The target was a bacterial helix-hairpin-helix domain-containing protein.

Target sequence: MNFFKTALIAAALFAQSAFAAINVNKASAEQIAEELKGVGITKATAIVAYREQNGPFKTVEELTQVKGIGLKTVEKNREEILLK

Starting antibody Fv, numbered sequentially along each chain: VH: EVQLQQSGPELVQPGASVKISCKTSGYTFIIYHAHWVKQSHGKSLEWIGGIDAQEDKISYKQSFKDKATLTVDKSSSTAYMELNSLTSEDSAVYYCATLGFKYWGQGTLVTVSA VL: DILLTQSPAILSVSPGERVSFSCRASQSIDDSLHWFQQRINGSPRLLIEYATDLMSGIPSRFSGSGSGTDFTLTINSVESEDIADYYCQQSLNDPRTFGSGTKLEIK

Predicted starting complex, target first:
Amino acid sequence: MNFFKTALIAAALFAQSAFAAINVNKASAEQIAEELKGVGITKATAIVAYREQNGPFKTVEELTQVKGIGLKTVEKNREEILLK
Amino acid sequence: EVQLQQSGPELVQPGASVKISCKTSGYTFIIYHAHWVKQSHGKSLEWIGGIDAQEDKISYKQSFKDKATLTVDKSSSTAYMELNSLTSEDSAVYYCATLGFKYWGQGTLVTVSA
Amino acid sequence: DILLTQSPAILSVSPGERVSFSCRASQSIDDSLHWFQQRINGSPRLLIEYATDLMSGIPSRFSGSGSGTDFTLTINSVESEDIADYYCQQSLNDPRTFGSGTKLEIK
């Protein structure tokens, strides 16, 4: 019962995807790949792996340390990327 | 549905200042990035500046650096633009926009009368 | 500053016709060109992001093309609700800049 209520709340939050902002320190690889332009599941998985190995991203620019993510990709998504 | 709500129209005298607010409505998240745009009567859109409240960065078009001041009050999730030393050339509709211009406020008419 | 030149200033077409809006940048902006619609008494509405990416909720009769300096917005079959001003905007460099707009009229 409680798990179902928690899942409904999470589903309601994802139903608000029209807001198009994503927390790269908390979101799953699937959520990141869905929301960031030019970031597919392979790159999104690398983002999650990077933060698990190196700790949370402290700046948006730090995303360029992830293989396959360059400055152009970061700039196209800058206003949709949240750290906190 | 997310909507940006701006403060109401202003009728002011030359030399005065105005402070325009811009806020998301409902249960939405804090405004992290805000852009401000001027539209003079019968004219195109002119970017004034942008504020990144997450990384504490502000960028102004050079012609607005001494005219506009952009701020964000994170506790109320409200973006502000203050326009100082108003003249008739400042009479316009002013818009706020967020998330890469995906969402716009309804606009705030500022009329500067002699 | 990057100048965006829109032409023509006014387009007048019949319902169902194809119409194209031109935007030319004073220097290459790659694909950092966006298109907006503004109806009378309305706020601007983002139609197309990064030259070609149609926004959710925008009718499929709208499309964008181009890169570098020459960009085009196309309405495949114009409808009466498309009466508006159309603006291009670049995001490559600050200050962000807008074109002067093209007014669409329906005969």

All structures and binding effects described here were computed, and none was measured.

The first candidate combined VH Y103F in CDR-H3 with VL Y50A in CDR-L2, and it was expected to be a far weaker binder than its parent, the starting design. VH Tyr103 had rested against target Phe19, and VL Tyr50 against target Lys37 and Lys76. The mutations removed a hydroxyl from one site and a whole ring from the other, leaving no reliable binding pose. Losing the ring seemed the larger change, but neither mutation was tested alone.

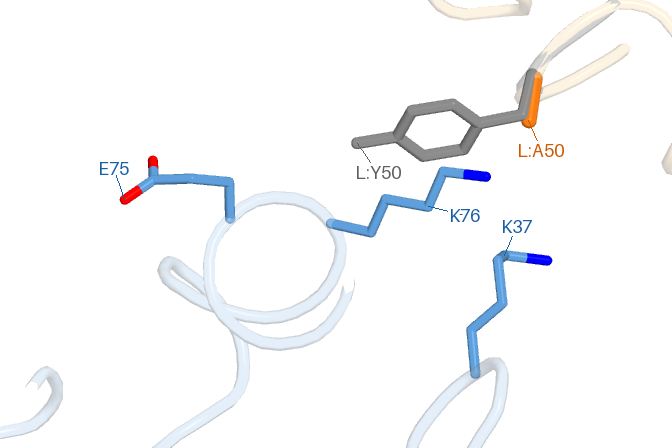
VL Y50A overlaid on the parent's pose near target Lys37, Glu75 and Lys76, with the old side chain gray, the new one orange and target residues blue. In every panel, a dashed line is a polar contact in that particular model; the text counts only contacts that most of the models share.

VH Q54F, in CDR-H2, was expected to give a much weaker binder. Gln54 had hydrogen-bonded to the backbone of target Ile81 and Leu83 while lying against Leu82 and Leu83, in the target's C-terminal loop. The candidate could not be placed on the target with confidence. Although a phenyl ring might seem suited to leucines, it cannot replace an amide's hydrogen bonds, which probably mattered more here.

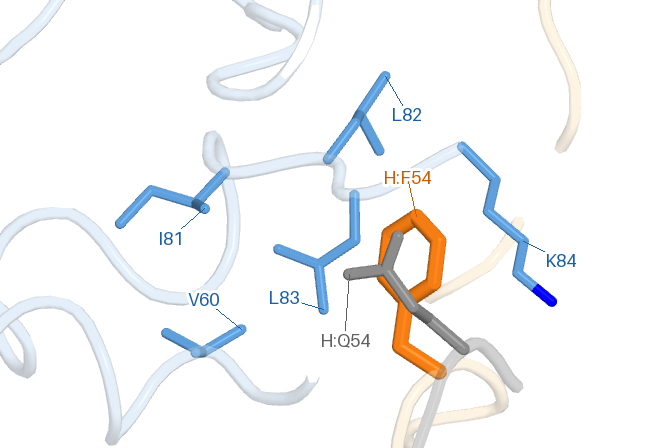
VH Q54F overlaid on the parent's pose, with target Val60 and Ile81 through Lys84.

With VH Y32W in CDR-H1, the expectation was a far weaker binder. Tyr32 had leaned on target Leu82, whereas the tryptophan candidate had no dependable pose. The larger indole may have been too bulky for the space beside that leucine.

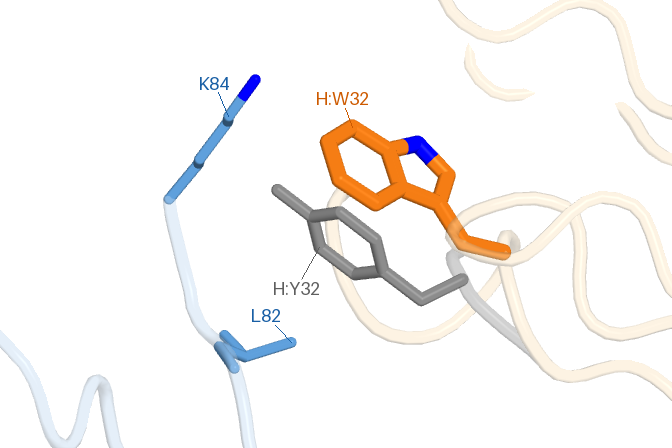
VH Y32W overlaid on the parent's pose beside target Leu82 and Lys84.

The candidate carrying VL D30N in CDR-L1 was expected to bind about as strongly as the parent. Asp30 had only grazed target Lys72, and Asn30 made no lasting contact. A negative charge at this edge of the interface apparently contributed little. The starting design remained the parent.

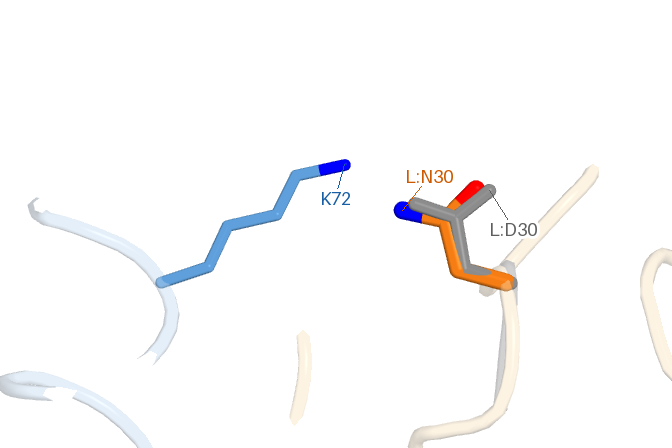
VL D30N near target Lys72, with the parent overlaid on the candidate's pose.

VH Y32M was expected to make a stronger binder. Like the tyrosine before it, Met32 sat against target Leu82, so the contacts alone did not explain the gain. A slimmer, flexible side chain may have fitted more easily than a rigid ring, consistent with the tryptophan result. This candidate became the parent.

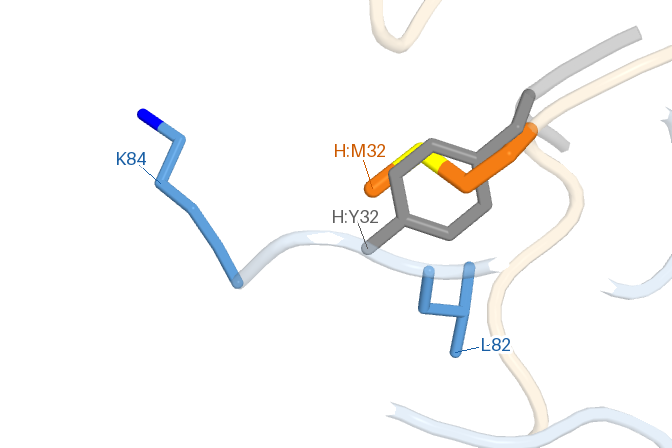
VH Y32M beside target Leu82 and Lys84.

After VL D31Q in CDR-L1, the candidate was expected to be a much weaker binder. Asp31 had formed a salt bridge with Lys76 on a target helix, and with the longer, neutral glutamine no convincing pose emerged. Unlike the charge on neighboring VL Asp30, this one had a close partner and appeared to help hold the light chain in place.

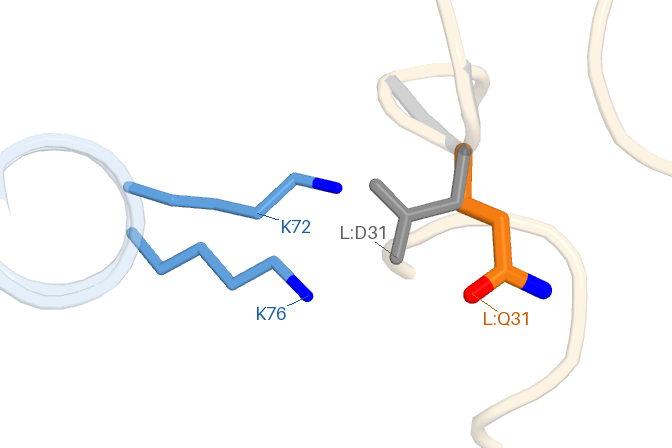
VL D31Q overlaid on the parent's pose near target Lys72 and Lys76.

For VH K102Y in CDR-H3, a far weaker binder was expected. Lys102 had paired with target Glu80 in a salt bridge, while the tyrosine candidate lacked a trustworthy pose. An aromatic ring offers no positive charge, which was probably what this acidic part of the helix required.

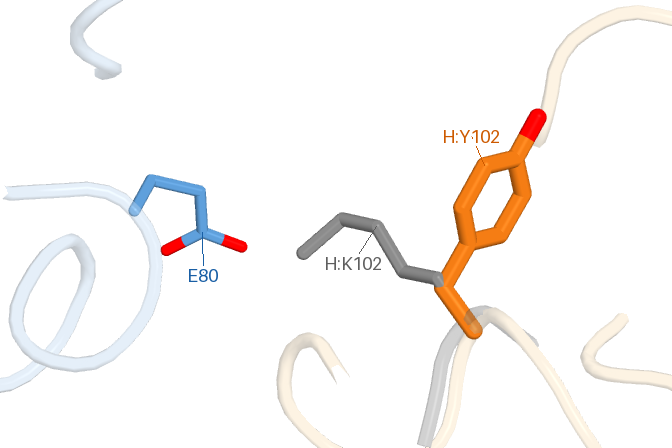
VH K102Y overlaid on the parent's pose beside target Glu80.

VH E55V, in CDR-H2, left the expected binding strength essentially unchanged. In the parent, Glu55 hydrogen-bonded to the backbone of target Val60 but also lay near the like-charged Glu61. Val55 kept no regular contact with the target. Elsewhere, VH Lys102 and VL Met55 came to rest on target Phe19, and VH Tyr103 gained a hydrogen bond to its backbone. These gains and the relief of repulsion may have offset the lost bond. The mutation was not kept.

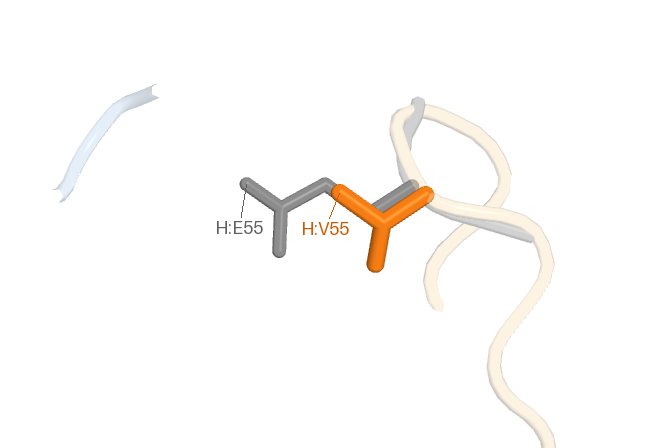
VH E55V, with the parent overlaid on the candidate's pose and no target residue close enough to draw.

The VH T98V candidate, altered at the base of CDR-H3, was expected to be neither a stronger nor a weaker binder. Thr98 had merely brushed target Glu79, and the similarly shaped valine made no persistent contact. The hydroxyl seemed to do little for the interface, and the parent was retained.

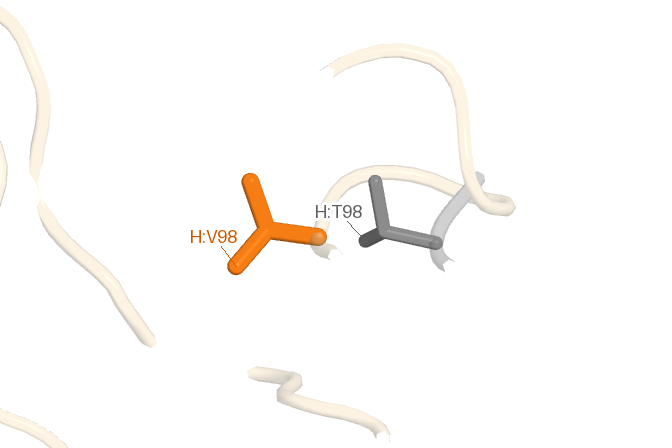
VH T98V, with no target residue near enough to be shown.

VH L99R, in CDR-H3, was expected to produce a far weaker binder. Leu99 had fitted against target Glu80, and the arginine candidate gave no credible pose. A positive charge might have looked attractive beside a glutamate, but the position probably called for a close nonpolar fit that the long, charged side chain could not provide.

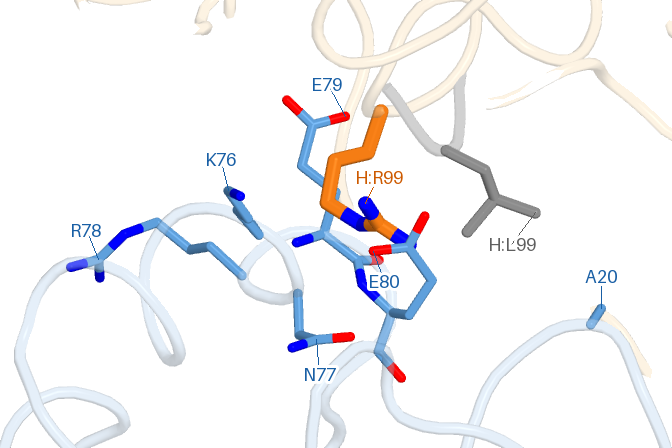
VH L99R overlaid on the parent's pose, with target Ala20 and Lys76 through Glu80.

With VH L99I at the same position, the candidate was expected to be a much weaker binder. Leucine's contact with target Glu80 again gave way to an uncertain pose. Isoleucine matches leucine in size and hydrophobicity but branches nearer the backbone. Together, the two substitutions suggested that the site depended on leucine's particular shape, either for packing or for the conformation of the loop.

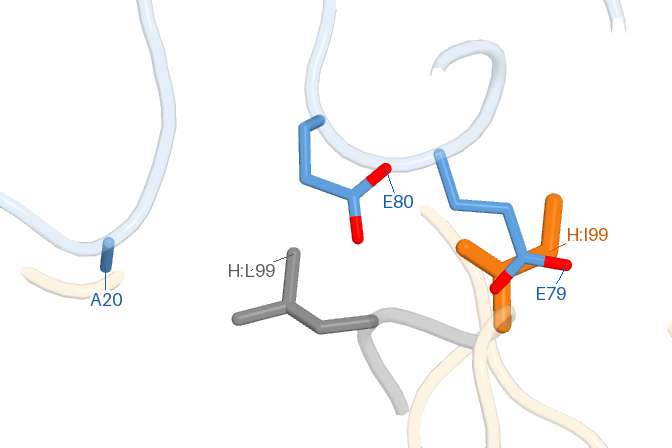
VH L99I overlaid on the parent's pose near target Ala20, Glu79 and Glu80.

VL R96D, in CDR-L3, was expected to yield a far weaker binder. Arg96 touched target Glu79 only lightly in the parent, though the two had formed a salt bridge in the starting design. With aspartate there, no pose could be assigned reliably. Reversing the charge likely turned attraction into repulsion, which could matter even where direct contact was slight.

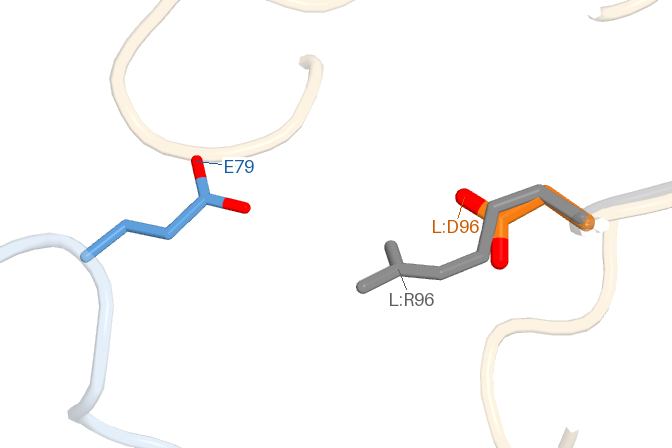
VL R96D overlaid on the parent's pose beside target Glu79.

The next candidate paired VH F29M with VH M32A, both in CDR-H1, and was expected to be a stronger binder. Phe29 had just reached target Ala21, whereas Met29 had no consistent contact. At position 32, methionine's packing against target Leu82 dwindled to a faint touch from alanine. These reduced contacts did not account for the gain. Less bulk in CDR-H1 may have let the other loops seat better, but neither mutation could be credited separately. Both were carried into the new parent.

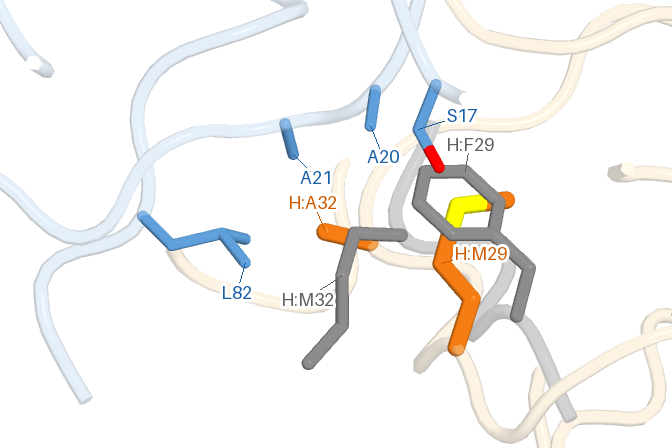
VH F29M and M32A, with target Ser17, Ala20, Ala21 and Leu82.

A candidate with VH H33K in CDR-H1 was expected to be a weaker binder. His33 had lain against target Glu79. Lys33 kept that contact and added hydrogen bonds to the backbone of target Arg78 and Ile81, but the pose shifted. Although VH Lys102 picked up contact with target Ala20, VH Leu99 lost its packing on Glu80 and VH Gly100 lost its backbone hydrogen bond to Glu79. The new interactions apparently did not repay the loosening of CDR-H3, and the parent stood.

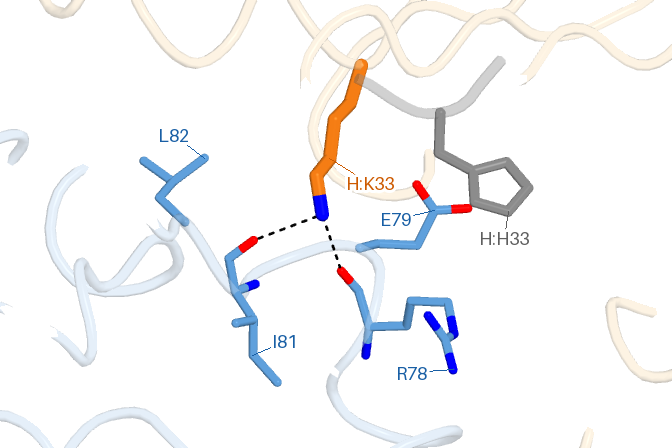
VH H33K with target Arg78, Glu79, Ile81 and Leu82.

VH G100S, in CDR-H3, was expected to give a stronger binder. Gly100 had hydrogen-bonded to target Glu79 through its backbone. Ser100 preserved that bond and added one to target Glu80. The small hydroxyl side chain was probably able to reach the carboxylate without displacing the loop. The mutation was kept.

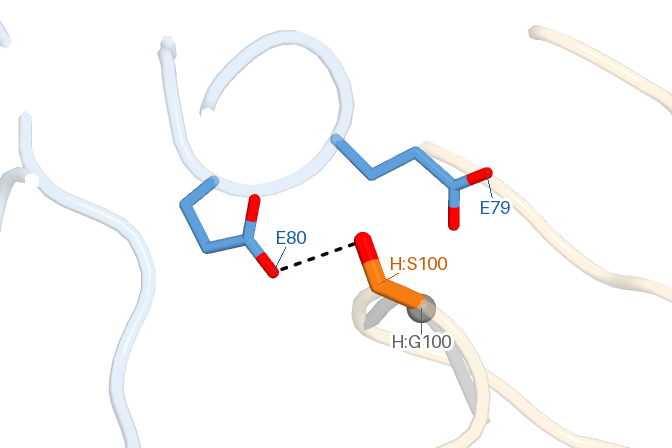
VH G100S beside target Glu79 and Glu80.

The VH G100S candidate was the best overall, differing from the start by VH F29M, Y32A and G100S. It was expected to be a far stronger binder than the starting design, although its modelled interface was only moderately certain.

Final sequence: VH: EVQLQQSGPELVQPGASVKISCKTSGYTMIIAHAHWVKQSHGKSLEWIGGIDAQEDKISYKQSFKDKATLTVDKSSSTAYMELNSLTSEDSAVYYCATLSFKYWGQGTLVTVSA VL: DILLTQSPAILSVSPGERVSFSCRASQSIDDSLHWFQQRINGSPRLLIEYATDLMSGIPSRFSGSGSGTDFTLTINSVESEDIADYYCQQSLNDPRTFGSGTKLEIK

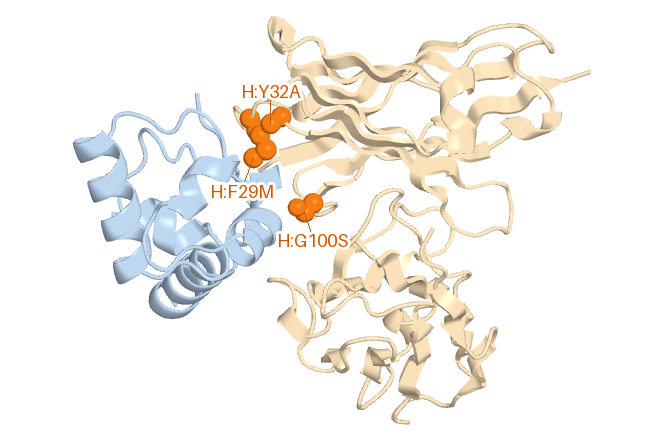
The whole final complex, with the target pale blue, the binder pale orange and side chains that differ from the start as orange spheres.

Overall, the predictions favored a binder centered on the target's helical Glu79 and Glu80. Glu79 was met by VH His33, VH His35, the backbone of VH Ser100 and the positive charge of VL Arg96. Glu80 was best served by a leucine at VH 99, a small hydrogen-bond donor at VH 100 and a positive charge at VH 102. Around this center, the predictions favored an amide at VH 54 for the backbone of target Ile81 and Leu83, an acid at VL 31 for target Lys76, and a small or flexible side chain at VH 32 beside target Leu82.

In the final model, target Lys37 also paired with VL Glu49 and Asp53, VL Tyr50 lay against target Lys37 and Lys76, and target Phe19 was covered by VH Lys102, VH Tyr103, VL Met55 and VL Ser56. The separate value of these contacts was not established. VL 30, VH 55 and VH 98 each tolerated the mutation tried, without predicted benefit.

The predictions argued against removing or reversing the charges facing target Lys76, Glu79 and Glu80, placing a bulky ring at VH 32 or VH 54, reshaping VH Leu99, and changing VH Tyr103 and VL Tyr50 together. They also disfavored gaining hydrogen bonds at the cost of CDR-H3's hold on the two glutamates.